A tryptophan on one of the target's strands marks the site where this nanobody is modelled to sit. Beside it lie another strand, which offers backbone groups for hydrogen bonding, and a helix carrying both hydrophobic and charged side chains. The target is a DUF2493 domain-containing protein from Bacillaceae, possibly just one domain of it.

Target sequence: MVRVIIAGSRTFKDYDLLERETIDFLKDYRPSQVEVVSGTAEGADLLGEEFAKKKGCKIKRFFPNWDNLGKTAGYIRNGEMARYADKCIVFWNCISRGSEQMINIATREGLDLKVVKY

Starting nanobody: DVQLQASGGGSVQAGGSLRLSCVASQNLPVKSLRGWYRQVPGSQRERVALIVNDTEIYAGSVEGRFTISRDNAKNSIYLQMNNLKPEDSAVYYCRALYRGDYWGQGTQVTVSS

Backbone model:
Amino acid sequence: MVRVIIAGSRTFKDYDLLERETIDFLKDYRPSQVEVVSGTAEGADLLGEEFAKKKGCKIKRFFPNWDNLGKTAGYIRNGEMARYADKCIVFWNCISRGSEQMINIATREGLDLKVVKY
Amino acid sequence: DVQLQASGGGSVQAGGSLRLSCVASQNLPVKSLRGWYRQVPGSQRERVALIVNDTEIYAGSVEGRFTISRDNAKNSIYLQMNNLKPEDSAVYYCRALYRGDYWGQGTQVTVSS
């Protein structure tokens, strides 16, 4: 079971790009061997869940604890995902600070990381 | 632990070019994030260019003018800066991240009108 974070900017809407790049990133694995890790945000996170549903991958969701952690909830959730997963693919408009944060966290945790510019 | 030494800054007229170098004291992991940032006094350090694995990412204000590169055999990171503008004046810092987060000491770039 390989665990892959599919993340990116909340404005990301290009499912075909996500599908193509994610299939390439996971070319060594069958869908039954894949668990997609989602932060449940709009954009790339939800399209990553759509990819998992269409391909028959498992889904693991991490929800931010907004009520108890406030503004840091997203950062903490991203750290939890990075410690859980093996691979990370990020679809980034090169502006989003949340995506930049995910890239930094994934790099610090030593994940197999791919960044796709859009 | 790992020391990054930045060099290549200096003064240049607008439209000119500079090449910044950053040498690491030890081998950098192949999968490290490497980058150049810049800071004007009183402002936050801003991202100029990153290389993450094989993907190059640039700030919009420098895209098409600046090129980041690396030479793993020399433990080096470079920033080629072309068509320099006065607003590019800053202290430039190199960065390497993989588990540890390492920063160079900075090199001043000054672009005059």
């Amino acid at each position: 079971m390989v665990r892959v974070i599919i993340a990116g900017s909340r404005t990301f809407k290009d499912y075909d790009l996500l599908e193509r790049e994610t299939i390439d990133f996971l070319k060594d694995y069958r869908p039954s061997q894949v668990e997609v890790v989602s932060g449940t945000a709009e954009g790339a996170d939800l399209l990553g869940e759509e990819f998992a549903k269409k391909k028959g991958c498992k889904i693991k969701r991490f929800f931010p604890n907004w009520d108890n952690l406030g503004k840091t909830a997203g950062y903490i959730r991203n750290g939890e995902m990075a410690r859980y997963a093996d691979k990370c693919i990020v679809f980034w408009n090169c502006i989003s600070r949340g995506s930049e944060q995910m890239i930094n966290i994934a790099t610090r945790e030593g994940l197999d990381l791919k960044v796709v510019k859009y | 632990d790992v020391q990054l030494q930045a060099s290549g800054g200096g003064s240049v007229q607008a439209g000119g070019s500079l090449r910044l170098s950053c040498v690491a004291s030890q081998n950098l992991p192949v999968k490290s994030l490497r980058g150049w940032y810049r800071q004007v006094p009183g402002s936050q350090r801003e991202r100029v260019a990153l290389i993450v694995n094989d993907t190059e990412i640039y700030a919009g204000s420098v895209e098409g003018r600046f090129t980041i590169s690396r030479d793993n055999a020399k433990n080096s990171i470079y920033l080629q800066m072309n068509n320099l503008k006065p607003e590019d004046s800053a202290v430039y810092y190199c960065r390497a991240l993989y588990r540890g987060d390492y920063w160079g000491q900075g090199t001043q770039v000054t672009v005059s009108s």

Numbering runs sequentially along each chain, without an antibody numbering scheme. All structures and effects here come from computational prediction, and none has been confirmed by experiment.

At the start, the binder's framework Arg47 and CDR2 residues Leu50 and Ile57 gather around target Trp92. More of CDR2 follows the target strand from Leu113 to Lys117, CDR3 meets the helix, and CDR1 supplies a salt bridge. Each mutant is made from, and compared with, the best design so far, the incumbent. Substitutions are always in the binder.

## Mutant 1: positions 52 and 95

Val52Thr with Arg95Met is predicted to bind far worse. In CDR2, Val52 rests against target Ile103, Leu113 and Val115, while Arg95 in CDR3 only grazes target Asn104. The mutant has no reliable placement on the target. Threonine puts a hydroxyl into a hydrophobic patch, a plausible cost, but the effect of removing the arginine cannot be separated from it.

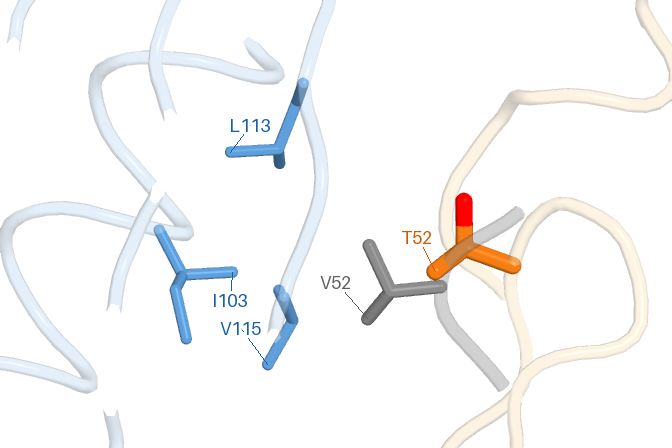
Val52Thr is overlaid on the incumbent's pose near target Ile103, Leu113 and Val115, with the old side chain gray, the new one orange and target residues blue. Throughout, dashed lines are the polar contacts of just the one model drawn; the description keeps to bonds found in a majority of the models.

## Mutant 2: positions 31 and 56

Together, Lys31Tyr and Glu56Phe are expected to hurt badly. Lys31 in CDR1 forms a salt bridge with target Asp112, and Glu56 in CDR2 makes a backbone hydrogen bond to target Lys117. Tyrosine cannot keep the charge pair, and two new aromatic rings may be hard to accommodate, though the modelled complex is too uncertain to tell.

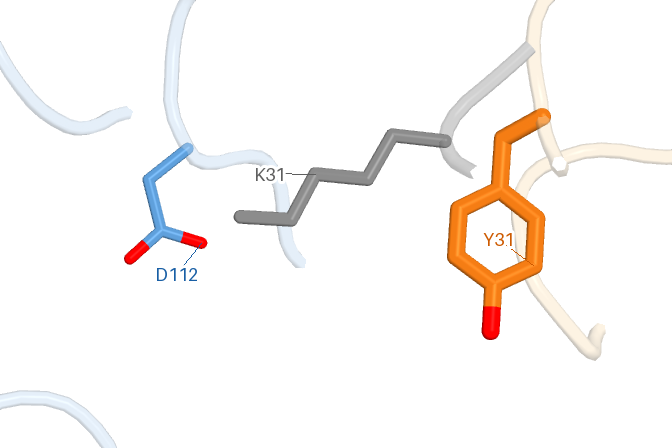
Lys31Tyr is shown with target Asp112.

## Mutant 3: positions 33 and 99

Predicted binding is much worse with Leu33Lys and Arg99Ser. Leu33 in CDR1 lightly brushes target Ile103, Asn104 and Thr107, and Arg99 in CDR3 hydrogen-bonds to the backbone of target Glu109. No dependable pose emerges. A charge beside the helix's hydrophobic surface could be responsible, as could serine's shorter reach.

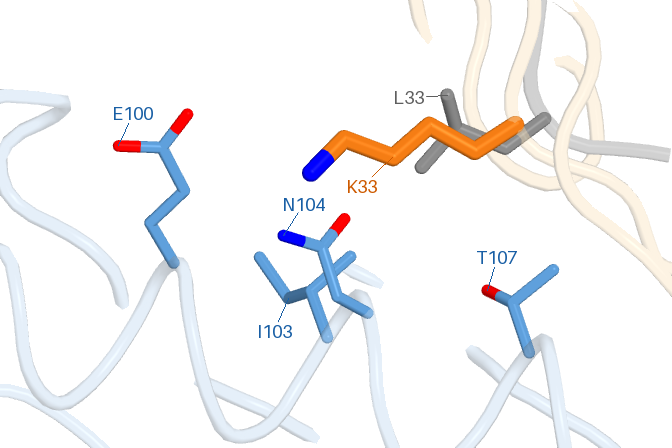
Leu33Lys is superposed on the incumbent's pose, beside target Glu100, Ile103, Asn104 and Thr107.

## Mutant 4: position 98

Tyr98Asn is predicted to bind better and becomes the incumbent. The CDR3 tyrosine makes only glancing contact with target Thr107, and asparagine is similarly light against target Thr107 and Arg108. So small a difference hardly explains the gain. Perhaps a compact polar residue suits this edge of the interface better than a large, mostly unused ring.

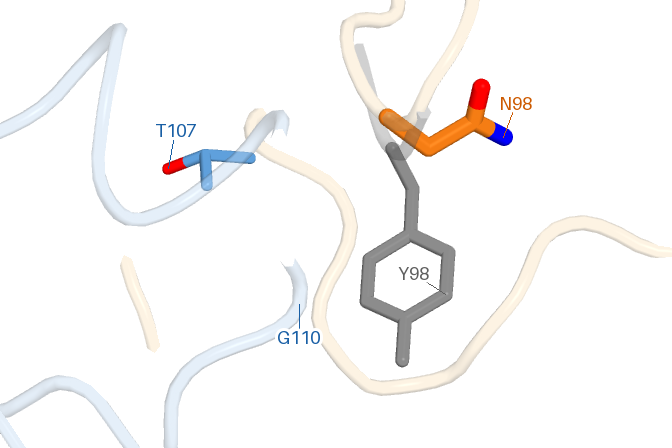
Tyr98Asn appears with target Thr107 and Gly110.

## Mutant 5: positions 32, 53, 98 and 100

Ser32Trp, Asn53Gly, Asn98Ser and Gly100Asn are together expected to help, and all four are carried forward. Trp32 in CDR1 just reaches target Thr107, where serine had no lasting contact. Gly53 gives up the asparagine's hydrogen bond to the backbone of target Leu113. Ser98 keeps the light touch on target Thr107 and Arg108, and binder position 100 has no stable contact before or after. The contacts offer no clear cause, and no one substitution can take the credit.

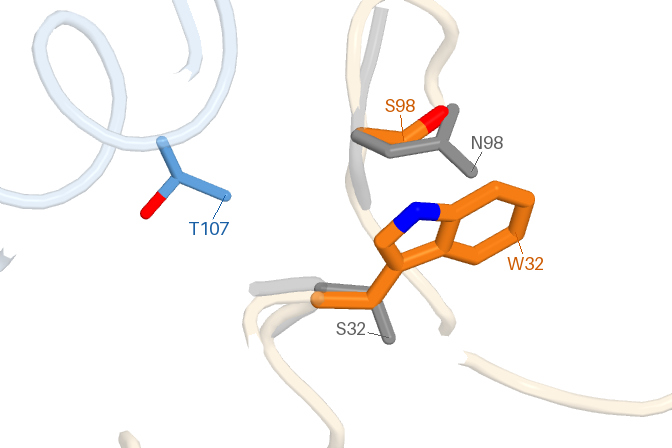
Asn98Ser and Ser32Trp are drawn with target Thr107.

## Mutant 6: positions 33, 57, 98 and 99

The combination of Leu33Phe, Ile57Gly, Ser98Glu and Arg99Thr is predicted to bind far worse. Ile57 lies against target Trp92, Cys94 and Lys117, whereas the other three only skim the helix, Arg99 now at target Arg108. The mutant cannot be placed with confidence. Stripping away the isoleucine side chain is the obvious suspect, though it is not tested alone.

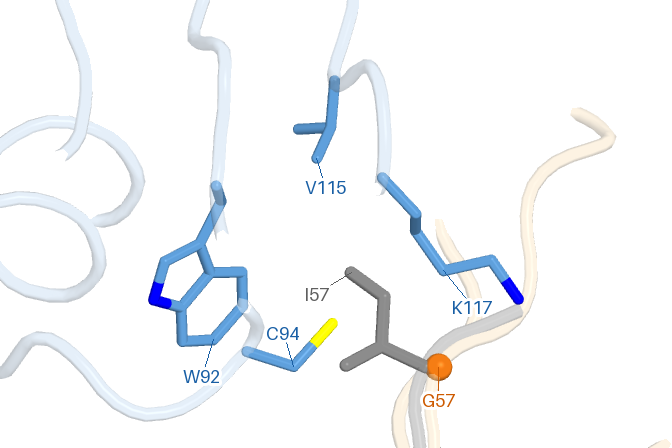
Ile57Gly is overlaid on the incumbent's pose, with target Trp92, Cys94, Val115 and Lys117.

## Mutant 7: position 99

Arg99Lys leaves predicted binding essentially unchanged, so the incumbent stays. Both side chains make only marginal contact with target Arg108. Each is long, flexible and positive, which probably makes them interchangeable here.

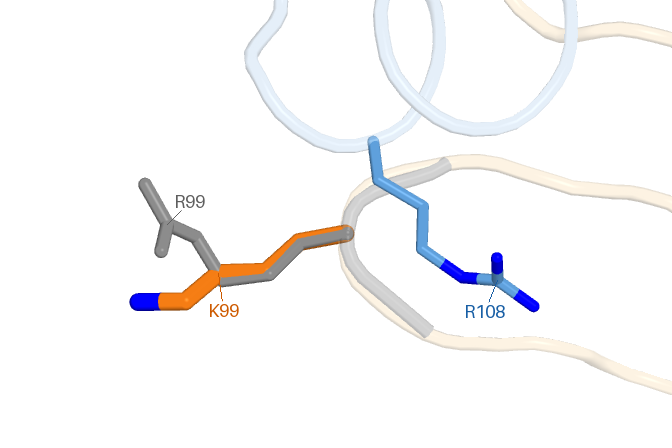
Arg99Lys is shown beside target Arg108.

## Mutant 8: positions 33, 97, 99 and 101

Leu33Val, Leu97Phe, Arg99Asn and Asp101Ser are expected to hurt severely as a set. In the incumbent's CDR3, Leu97 nestles against target Asn104, Thr107 and Arg108, and Asp101 forms a salt bridge with that same arginine. Binder Leu33 and Arg99 touch the helix lightly. No trustworthy complex results, possibly because the mutant both reshapes the hydrophobic contact and removes the charge pair.

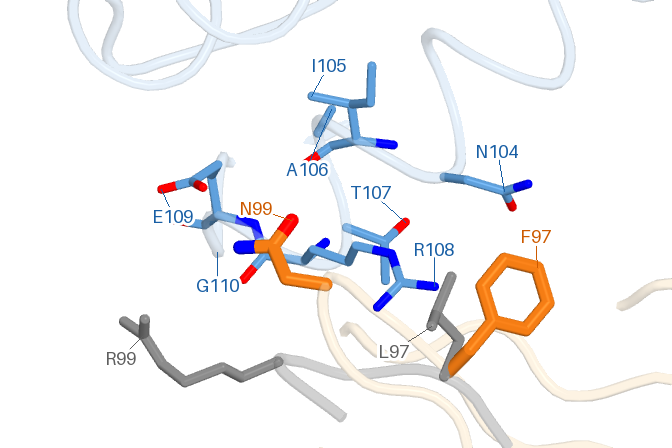
Leu97Phe and Arg99Asn are superposed on the incumbent's pose, along target residues Asn104 through Gly110.

## Mutant 9: positions 55 and 99

With Thr55Ser and Arg99Lys, the nanobody is predicted to bind worse. Ser55 in CDR2 keeps threonine's hydrogen bond to the backbone of target Val115 but loses its contact with target Lys117, while binder Ile57 picks up target Val115. Lys99 grazes target Arg108 as the arginine does. Since the lysine alone is neutral, the missing methyl at 55 is the likelier cost in this version of the loop.

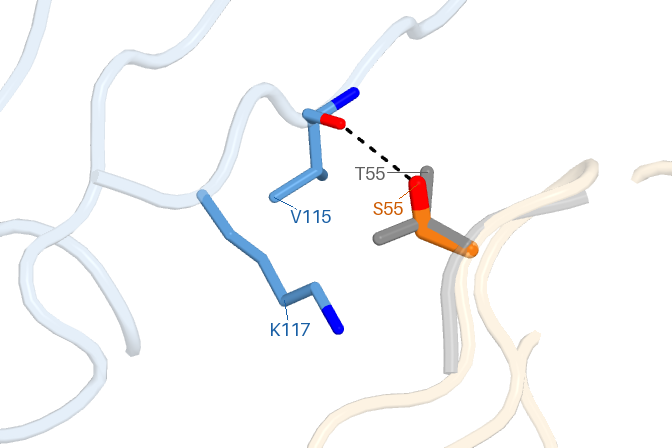
Thr55Ser is drawn with target Val115 and Lys117.

## Mutant 10: positions 54 and 55

Pairing Asp54Gly with Thr55Ser is expected to help, and this mutant takes over as incumbent. Neither residue at 54 has a steady contact with the target. Ser55 retains the hydrogen bond to target Val115 and now leans on that valine instead of target Lys117. Binder Gly53 gains a backbone-to-backbone hydrogen bond with target Val115, while binder Val52 loses touch with target Leu113.

The same serine is part of the previous, poorer mutant, so context seems to matter. Glycine allows backbone angles that other residues disfavor, and two in a row may let CDR2 settle against the strand. Asp54Gly is never tested alone, however.

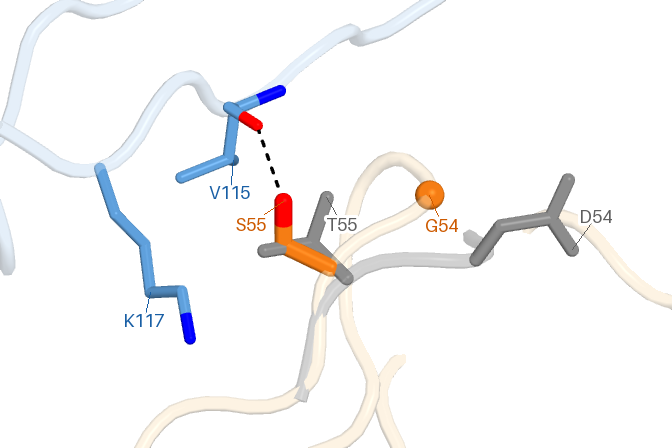
Thr55Ser and Asp54Gly are shown with target Val115 and Lys117.

## Mutant 11: position 53

Gly53Leu is predicted to bind much worse. Leucine contacts target Leu113, but the backbone hydrogen bond to target Val115 disappears and the pose shifts. Binder Lys31 loses the hydrogen bond and close contact it has by now made with target Gly110, and binder Leu50 leaves target Trp92. The bulky side chain seems to win a local contact by displacing the rest of the interface.

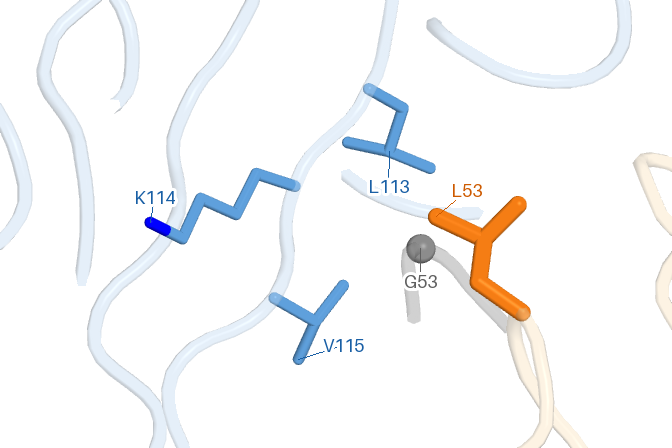
Gly53Leu appears alongside target Leu113, Lys114 and Val115.

## Mutant 12: positions 58 and 99

Tyr58Phe with Arg99Lys makes no appreciable difference to predicted binding, and neither is kept. Position 58 in CDR2 has no persistent target contact with either ring. Arg99 forms a salt bridge with target Glu109 in this incumbent, whereas lysine merely brushes target Arg108. That particular bridge therefore appears dispensable, at least while a positive side chain remains.

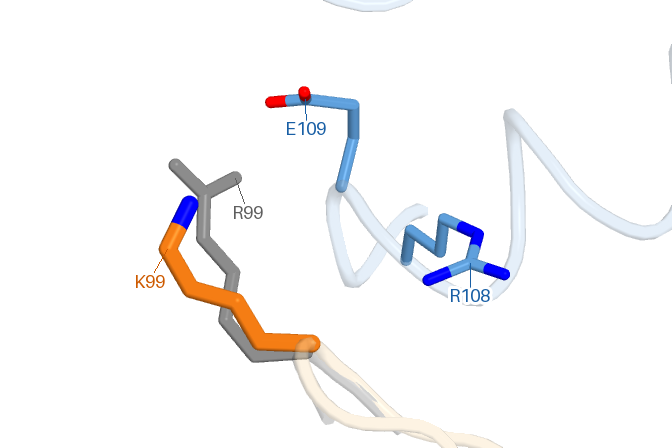
Arg99Lys is drawn with target Arg108 and Glu109.

## Mutant 13: position 52

On its own, Val52Ile is expected to hurt greatly. Valine sits against target Ile103 and Val115, and isoleucine keeps both while adding target Leu113. The contacts alone do not explain the loss. One reading is that valine already fills the space, and an extra carbon strains the fit of CDR2 against the strand.

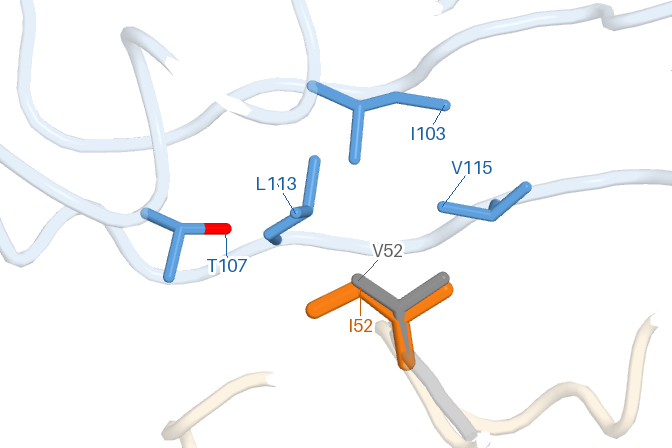
Val52Ile is shown among target Ile103, Thr107, Leu113 and Val115.

## Mutant 14: positions 52, 54, 55 and 98

A mutant carrying Val52Ile, Gly54Asp, Ser55Thr and Ser98Arg is predicted to bind far worse. Ile52 trades target Ile103 for Leu113, keeping Val115. Asp54 finds no stable partner, and Thr55 keeps its hydrogen bond but leans on target Lys117 again. Arg98 moves from serine's light helix contacts to target Gly110. Meanwhile binder Lys31 loses that glycine, and binder Gly53 loses its backbone bond to target Val115. The isoleucine is costly by itself, so the share of the others is unclear.

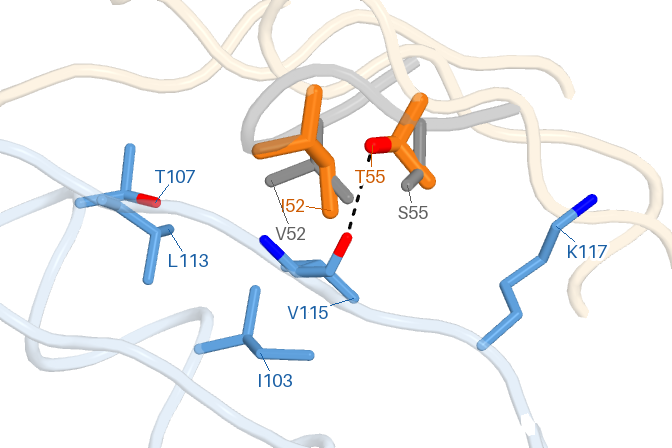
Val52Ile and Ser55Thr appear with target Ile103, Thr107, Leu113, Val115 and Lys117.

## Mutant 15: positions 33, 55, 58 and 97

Leu33Asn, Ser55Thr, Tyr58His and Leu97Ile make predicted binding much worse. In the incumbent, Leu33 skims the target helix, Leu97 rests firmly on it, Ser55 bonds to target Val115 and Tyr58 has no regular partner. The mutant's position is too uncertain to read contacts from. Making one leucine polar and moving the other's branch point could spoil the fit to the helix.

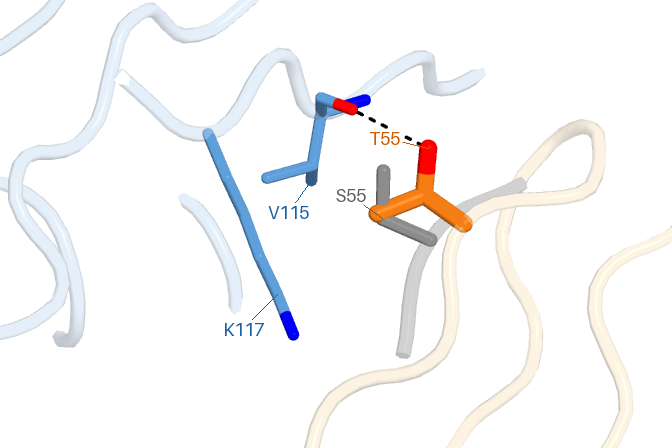
Ser55Thr is shown near target Val115 and Lys117.

## Mutant 16: positions 97 and 99

Leu97Ala plus Arg99Tyr is expected to do great harm, and yields no credible pose. Alanine is probably too short to replace leucine against target Asn104, Thr107 and Arg108, and tyrosine cannot form the salt bridge with target Glu109. Either or both could be responsible.

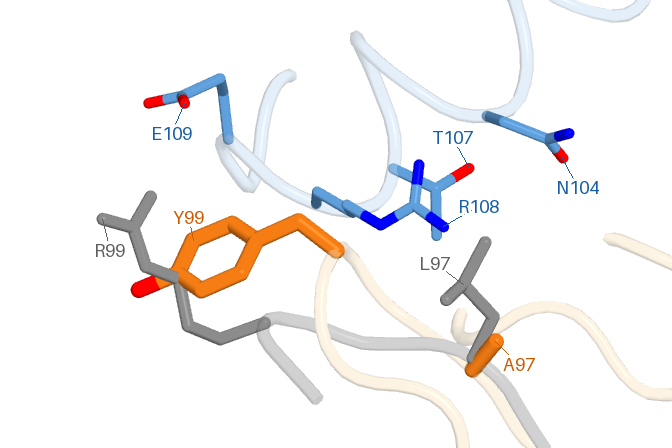
Leu97Ala and Arg99Tyr are overlaid on the incumbent's pose, with target Asn104, Thr107, Arg108 and Glu109.

## Mutant 17: position 99

Arg99Gly is predicted to bind worse. The salt bridge with target Glu109 gives way to faint contact with target Arg108. Lysine also loses that bridge, without evident penalty, so the cost more likely comes from removing a long positive side chain altogether, or from loosening CDR3.

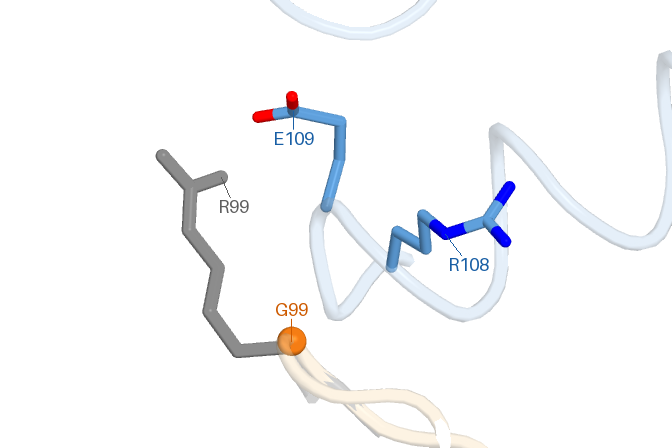
Arg99Gly is drawn beside target Arg108 and Glu109.

## Mutant 18: positions 55 and 98

Ser55Tyr and Ser98Ala together are expected to hurt heavily. Ser55 hydrogen-bonds to target Val115 and sits close against it, while Ser98 only grazes target Thr107 and Arg108. The mutant finds no convincing pose. A large ring where a small hydroxyl meets the strand seems the likelier problem, though the alanine cannot be excluded.

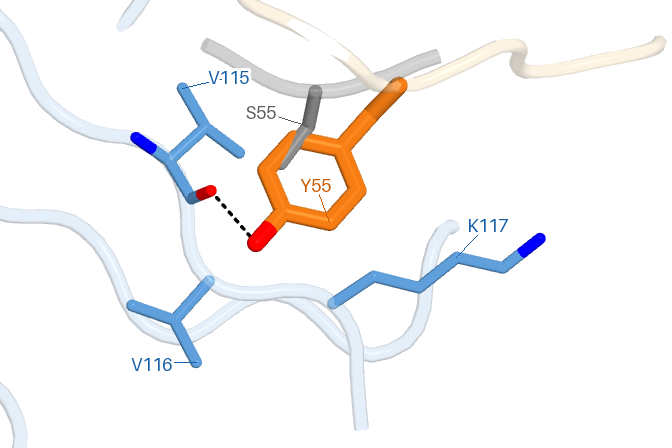
Ser55Tyr appears with target Val115, Val116 and Lys117.

## What the target asks of a binder

The best design overall is mutant 10, which has a confidently modelled interface and is predicted to bind far better than the start. It carries Ser32Trp, Asn53Gly, Asp54Gly, Thr55Ser, Tyr98Ser and Gly100Asn.

Final nanobody: DVQLQASGGGSVQAGGSLRLSCVASQNLPVKWLRGWYRQVPGSQRERVALIVGGSEIYAGSVEGRFTISRDNAKNSIYLQMNNLKPEDSAVYYCRALSRNDYWGQGTQVTVSS

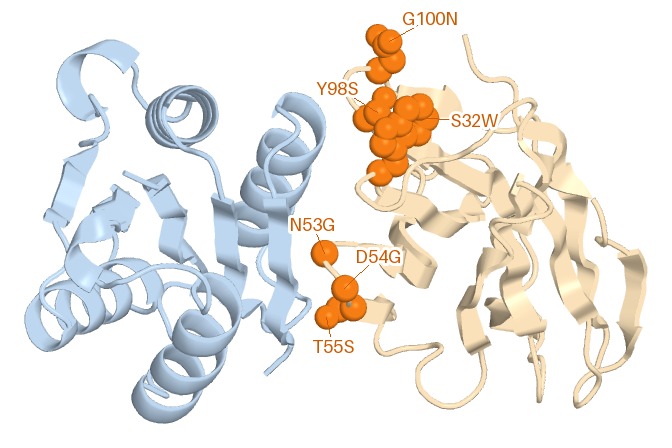
The whole final complex is shown with the target pale blue, the binder pale orange and the side chains that differ from the start as orange spheres.

Around target Trp92, the predictions favor retaining the binder's hydrophobic Leu50 and Ile57 together with Arg47, which also bonds to the backbone of target Cys94 and pairs with target Glu100. This rests mainly on the modelled contacts, since none of the three is changed alone.

Along the target strand, they favor a compact CDR2: valine at 52 against target Ile103 and Val115, glycines at 53 and 54, and serine at 55 in company with those glycines. Binder Gly53 and Ser55 hydrogen-bond to target Val115, and binder Glu56 continues the backbone bonding to target Lys117.

At the target helix, the favored binder has leucine at 97, a small polar residue at 98, arginine or lysine at 99, and Asp101 paired with target Arg108. Binder Lys31 holds the adjacent target Gly110. Binder Arg95 sits close to the like charge of target Arg108, but whether replacing it alone would help is untested.

The clearest thing to avoid is added bulk at binder positions 52 and 53, where even a new hydrophobic contact comes with much weaker predicted binding. Glycine at 99 is also disfavored. Every mutant that alters binder Leu33 or Leu97 fares badly too, though always with other substitutions present.